Q: What surface does this nanobody cover on its target, a tail fiber assembly protein?

Target: MYNEYEPHVLGEVCTVYFSKDNPSEYQVFPEPTDLENWYVYQTTDTRELNGKSYDPSTGGLVDTLVPRETIQALRSEAYKNEADHLYMDAQYDIRTGKKTEDEAYKPWLEKVAEIKSRFPFND

Starting nanobody, numbered sequentially along the chain: EVQLVESGGGLVQPGGSLTLSCAASGFISKILAEAWYRQAPGKKRELVAFIMSDGATFYMDSVKGRFTISRDNAKNSVYLQMNSLRAEDTAVYYCAAITRGSGTFSWGQGTLVTVSS

The two are predicted to dock like this:
């Protein structure tokens, strides 16, 4: 499935088919053979579709949400760089008797919570 | 709001190299990460790589070892160096930015890369 790259004449209507399974995925041509799995959208300028998803609640377009897999990858990189060493520090402090578990894990728990708030899932 | 403009796309032979650029403007201090996505004909848009504000990078398996993402903070620009290009790398490449507190991307308009034998 792919976007048409040709410019449209102003005022010419183009029919666009958004996937019900993934409303950020669309095609202009050909018309899908399984229309029951597609939302139909009409536009006079296919460039408006860039970065957009179909919203069936309004019949319009909304900004495409960051995919969950991308959020997971961003969080994973942040945990590696910012949180994992705090966890290792906590283990050392507990094992050597320098801190209680609650005292030792607090910085790690706070960092994990901050990372999750920085890259929230969209529901 | 953040505006992104891609450049550097073109026609290249298999095994060749190409550098894509993405210039950012607007409220760039809010950017947490910048990413490259690509969309080939008949396929959905897929993540290629990202770079976080602290410099950490991530690559999808299909491009590891061939592509390198980098950032020049003085120019507010992100680059994708693409080496050992293959026909399956043919796509429109999009730059995207994730800003603090946002669940959506700011997107560029895309730049076409064609790898043709």

A: Its CDR2 loop lies against the target helix bearing Ala73, Leu74 and Glu77. CDR1 meets target Arg118 and Phe119, CDR3 follows target Asp63 to Pro67, and the framework adds further contacts. Every structure and binding outcome here is computed rather than measured.

Q: What does Asp54Ser do? The binder's aspartate sits near target Glu82.

A: This variant is expected to be a far stronger binder and becomes the parent sequence, the basis for further edits. Serine only grazes Glu82, so relief of charge repulsion is the likely reason.

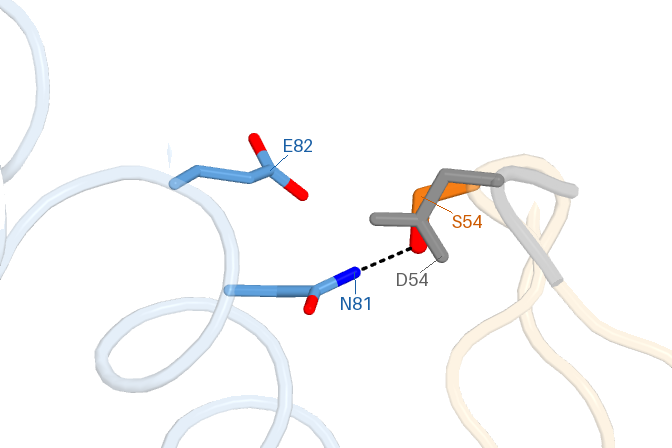
Asp54Ser near target Asn81 and Glu82, with the old side chain gray, the new one orange and target residues blue. Only one of the repeated predictions is pictured each time, with dashes for its possible hydrogen bonds; the discussion ignores those that don't recur across predictions.

Q: In CDR3, Gly103 makes backbone hydrogen bonds to target Val66 and Asn122. What about Gly103Glu?

A: It is predicted to diminish binding. The nanobody docks differently, with glutamate against target Gln72 and both bonds gone. A negative charge may suit the original site poorly.

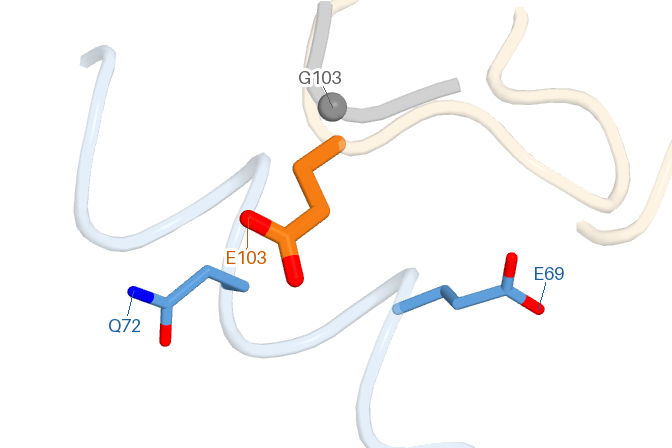
Gly103Glu near target Glu69 and Gln72, with the parent overlaid on the new pose.

Q: And Phe50Tyr, Ala56Val, Ile98Pro and Gly103Ala together? Binder Phe50 rests on the target helix, Ala56 grazes target Asn81, and Ile98 and Gly103 meet target Val66.

A: The combination is predicted to be highly deleterious. No reliable pose emerges. Proline might distort CDR3, but no single edit can be blamed.

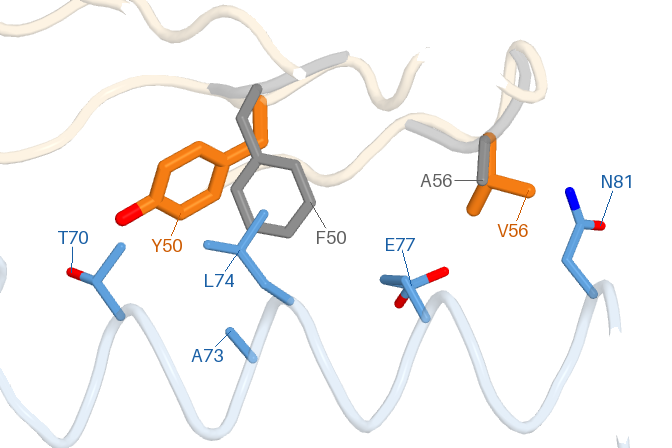
Phe50Tyr and Ala56Val overlaid on the parent's pose, near target Ala73, Leu74, Glu77 and Asn81.

Q: Phe58 in CDR2 lies against target Ala73 and Glu77. How does Phe58Arg fare?

A: It is expected to be a much weaker binder. Arginine keeps both contacts and forms a salt bridge with Glu77, but the pose shifts and the framework loses target Tyr5 and Glu25. Those losses may outweigh the new bridge.

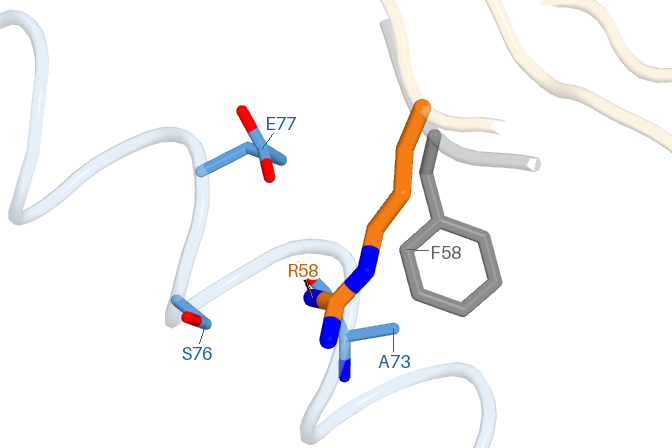
Phe58Arg beside target Ala73, Ser76 and Glu77.

Q: What of Ser54Ala, Ile98Leu, Thr104Val and Phe105Arg? Binder Ser54 grazes target Glu82, Ile98 and Phe105 touch target Val66, and Thr104 lines target Asp63 to Leu65.

A: Together they are predicted to diminish binding sharply, leaving no dependable pose. Placing a charge beside nonpolar Val66 is one possible cause.

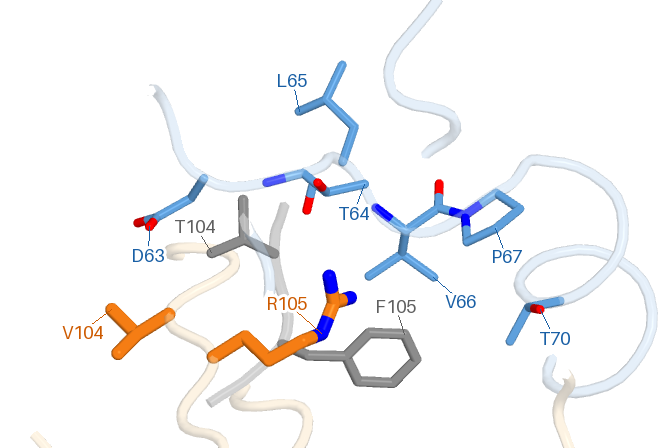
Phe105Arg and Thr104Val overlaid on the parent's pose, along target Asp63 to Pro67.

Q: What if Phe105Leu alone alters that contact with target Val66?

A: The edit is predicted to be neutral and is not kept. Leucine still touches Val66, suggesting the aromatic ring is dispensable.

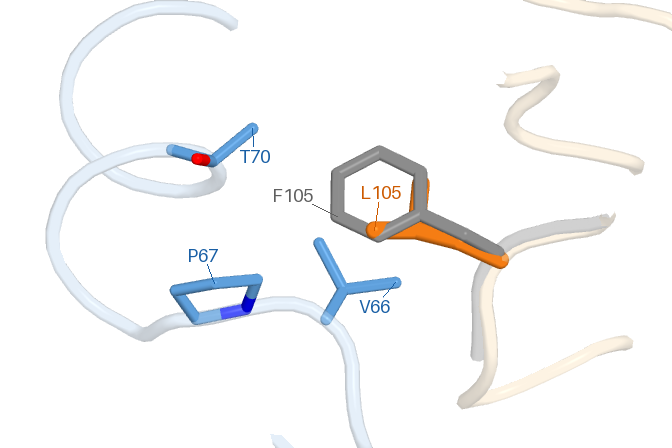
Phe105Leu beside target Val66, Pro67 and Thr70.

Q: How about Gly103Arg, at the glycine bonded to target Val66 and Asn122?

A: It is predicted to boost binding and joins the parent sequence. Both backbone bonds survive, while arginine lies against target Pro120 and Asn122 and adds hydrogen bonds to Asn122 and the backbone of target Phe121. That extra reach probably explains the gain.

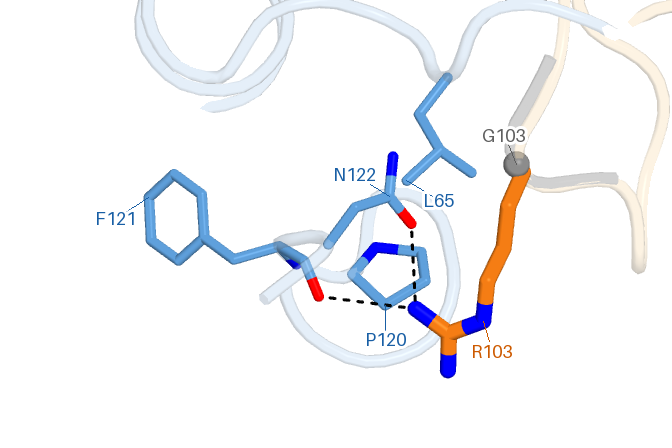
Gly103Arg beside target Pro120, Phe121 and Asn122.

Q: Ala33 in CDR1 only brushes target Leu74. What follows from Ala33Ile?

A: A weaker binder is expected. Isoleucine reaches target Leu74 and Phe119, but binder Phe58 loses target Ala73 and binder Tyr94 loses target Asn50. The added bulk may nudge other parts away.

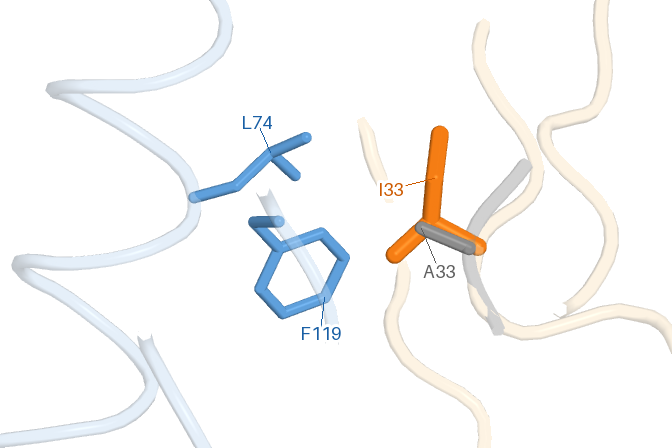
Ala33Ile beside target Leu74 and Phe119.

Q: Consider Leu32Ile, Met52Glu, Thr57Val and Ile98Thr. Binder Leu32 touches target Arg118 and Phe119, Met52 spans the target helix and Phe119, Thr57 grazes target Glu77, and Ile98 meets target Val66.

A: This set is predicted to be deleterious. Binder Glu52 covers less of the helix and approaches target Glu82, while binder Thr98 has no stable partner. Charge repulsion and lost nonpolar packing could both contribute.

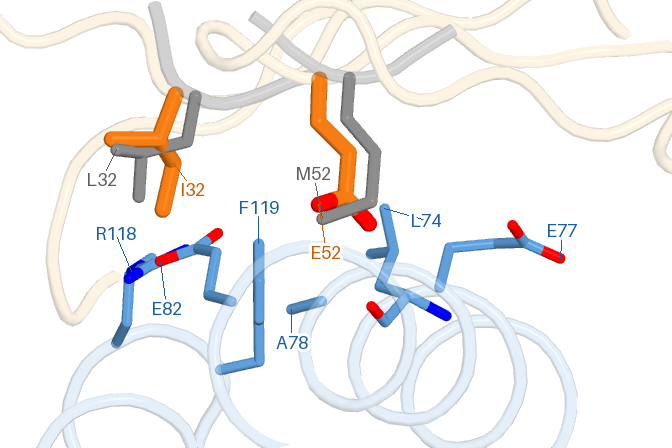
Met52Glu and Leu32Ile near target Leu74, Glu82, Arg118 and Phe119.

Q: And Ala56Lys, Phe58Leu, Arg103Lys and Thr104Gln? The first two sites face the target helix, binder Arg103 bonds to target Val66, Phe121 and Asn122, and binder Thr104 lines target Asp63 to Leu65.

A: The variant is expected to be a far weaker binder. Its Lys56 forms a salt bridge with target Glu77, but the pose shifts, its Leu58 loses steady contact, and its Lys103 lacks the bonds to Phe121 and Asn122. Again, a new salt bridge seems unable to offset wider losses.

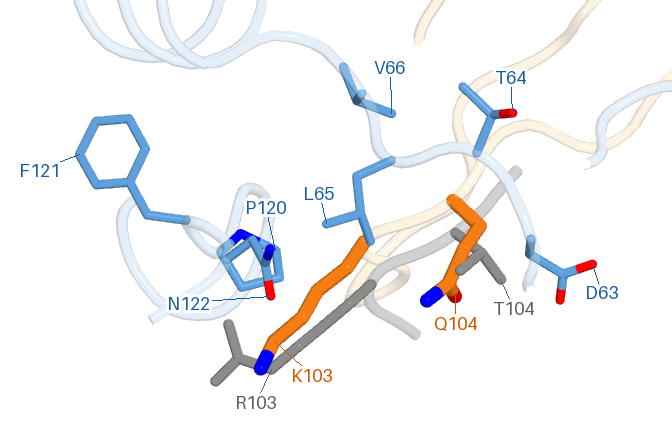
Arg103Lys and Thr104Gln near target Asp63 to Val66 and Pro120 to Asn122.

Q: What about Leu32Ile, Ala33Ser, Thr57Asp and Thr104Val? On the target, the old residues respectively touch Arg118 and Phe119, brush Leu74, graze Glu77, and line Asp63 to Leu65.

A: These edits are predicted to diminish binding. The pose moves, binder Val104 leaves Asp63, and binder Arg103 loses its backbone bond to target Val66. CDR3 slipping may be the cause, though the responsible edit is unclear.

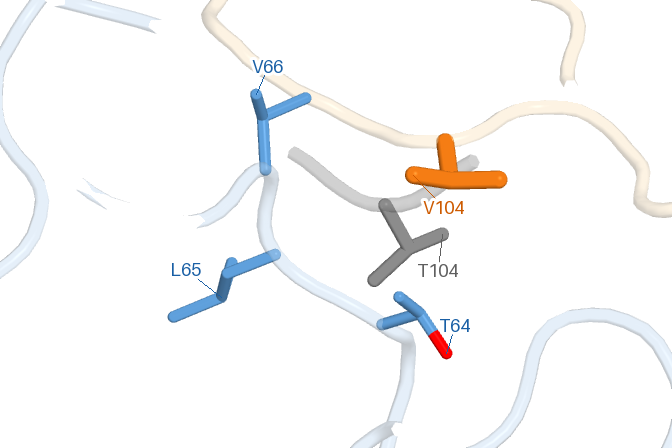
Thr104Val near target Thr64, Leu65 and Val66, with the parent overlaid on the new pose.

Q: How do Leu32Ile, Thr57His, Phe58Asn and Ile98Leu fare? On the target, the old residues respectively touch Arg118 and Phe119, graze Glu77, cover Ala73 and Glu77, and meet Val66.

A: They are predicted to be beneficial, and all four enter the parent sequence. Binder Asn58 hydrogen-bonds to Glu77 and binder Leu98 moves onto Phe119, while the other two keep their partners. Either new contact could help, but neither is tested alone.

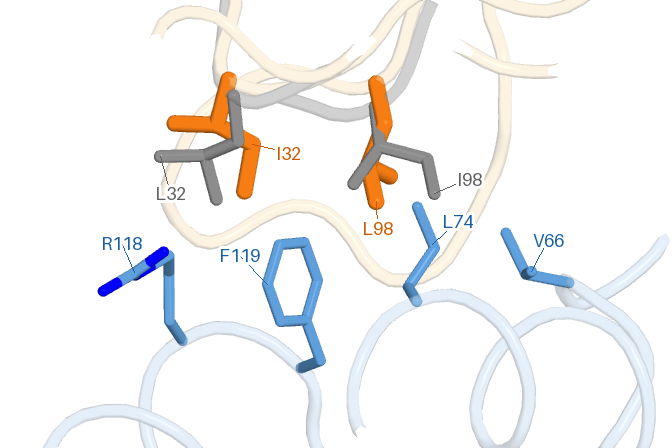
Leu32Ile and Ile98Leu near target Val66, Leu74, Arg118 and Phe119.

Q: Binder Arg103 still bonds to target Val66, Phe121 and Asn122. What does Arg103His do?

A: It is expected to be a comparable binder, so arginine stays. Histidine loses the Phe121 bond but still bonds to Val66 and Asn122 and touches target Pro120, which apparently suffices.

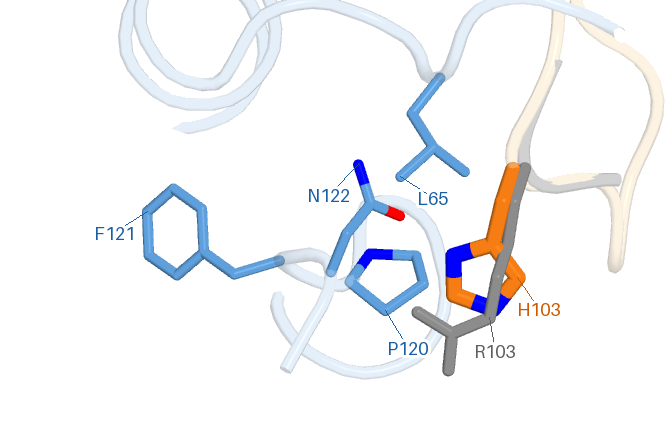
Arg103His beside target Pro120, Phe121 and Asn122.

Q: And Ile32Leu, Phe50Met, Arg103Asn and Thr104Asp? Binder Ile32 meets target Arg118 and Phe119, Phe50 covers the target helix, and the CDR3 pair holds target Asp63 to Val66, Phe121 and Asn122.

A: This combination is predicted to be strongly deleterious. Without a trustworthy pose, contacts cannot explain it, though the new aspartate might repel Asp63.

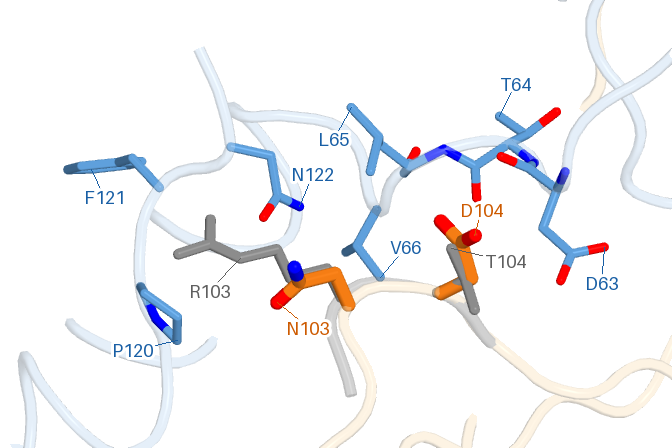
Arg103Asn and Thr104Asp overlaid on the parent's pose, near target Asp63, Val66 and Asn122.

Q: What happens with Thr104Ser, where threonine lines target Asp63 to Leu65?

A: The effect is predicted to be neutral, and threonine stays. Serine only skims this stretch, so threonine's methyl group seems inessential.

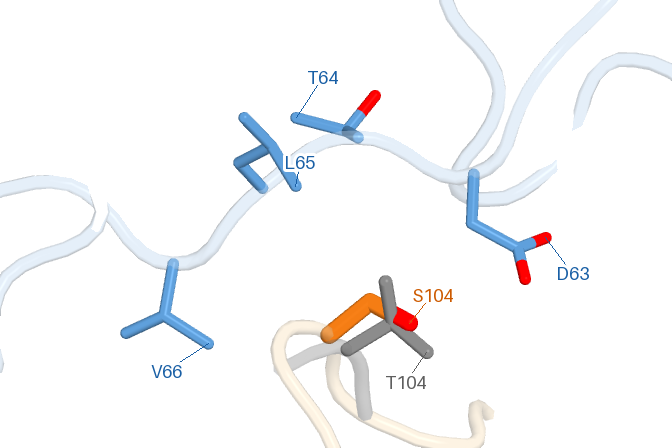
Thr104Ser along target Asp63 to Val66.

Q: Binder Phe50 covers target Ala73, Leu74 and Glu77. What about Phe50Tyr alone?

A: It is predicted to diminish binding. Tyrosine keeps only Leu74, and the hydrogen bonds from binder Tyr37 to target Thr70 and binder Asn58 to Glu77 disappear. The added hydroxyl probably fits poorly against the helix.

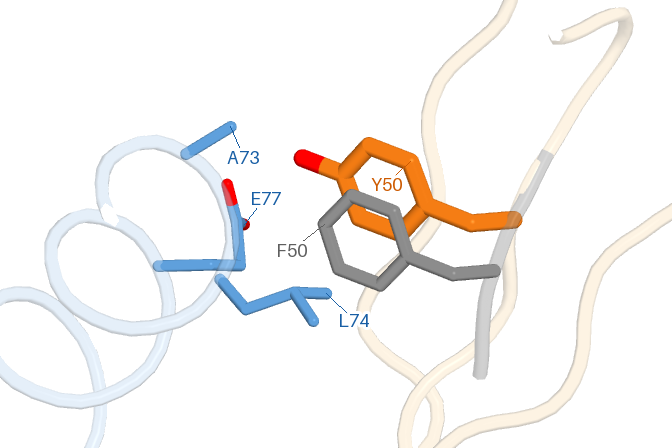
Phe50Tyr beside target Ala73, Leu74 and Glu77.

Q: And Ala33Phe, Ser54Lys, Asn58Ile and Thr104Lys? Binder Ala33 brushes target Leu74 and Phe119, Ser54 has no stable partner, Asn58 bonds to target Glu77, and Thr104 lines target Asp63 to Leu65.

A: A much weaker binder is expected, with no convincing pose. Crowding at binder position 33 would fit the Ala33Ile result, but the other edits may matter too.

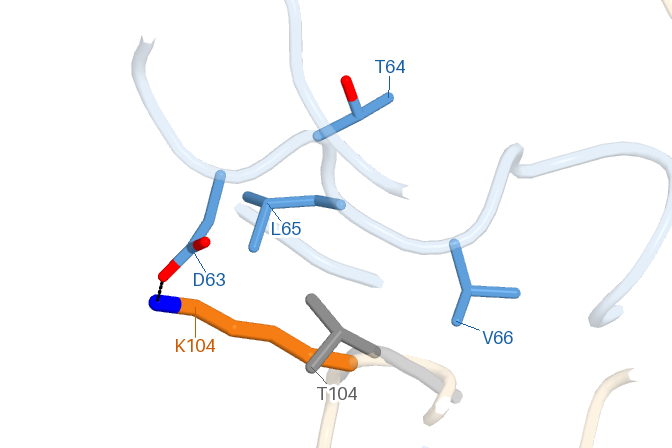
Thr104Lys overlaid on the parent's pose, along target Asp63 to Val66.

Q: Which variant ranks highest overall?

A: The one carrying Leu32Ile, Asp54Ser, Thr57His, Phe58Asn, Ile98Leu and Gly103Arg, which is expected to be a far stronger binder than the start.

Its sequence: EVQLVESGGGLVQPGGSLTLSCAASGFISKIIAEAWYRQAPGKKRELVAFIMSSGAHNYMDSVKGRFTISRDNAKNSVYLQMNSLRAEDTAVYYCAALTRGSRTFSWGQGTLVTVSS

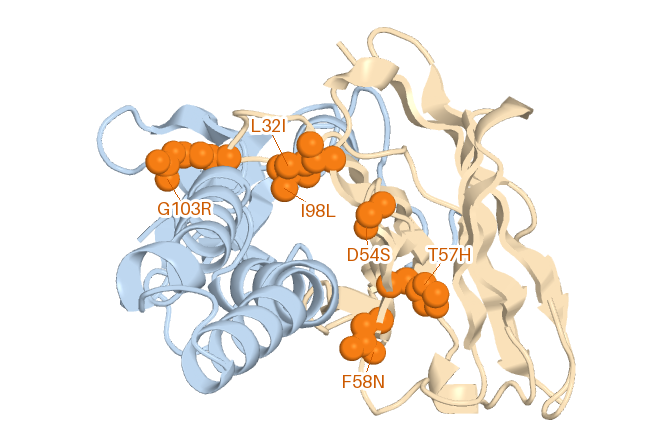
The final complex, with the target pale blue, the binder pale orange and side chains that differ from the start as orange spheres.

Q: What does this target want from a binder?

A: The predictions favor nonpolar side chains over the target's helix and Phe119, supplied by binder Phe50, Met52, Ile32 and Leu98. The clearest preferences are uncharged serine at binder position 54, near target Glu82, and arginine or histidine at 103, reaching target Asn122 while the backbone pairs with target Val66. Elsewhere on the binder, position 58 accepts phenylalanine or, with its accompanying edits, asparagine; 104 takes threonine or serine; and 105 takes phenylalanine or leucine.

They disfavor acidic residues at binder positions 54 and 103, and possibly 52, as well as bulk at 33, tyrosine at 50 and arginine at 58. A new contact appears worthwhile only when the rest of the interface, framework included, stays largely in place.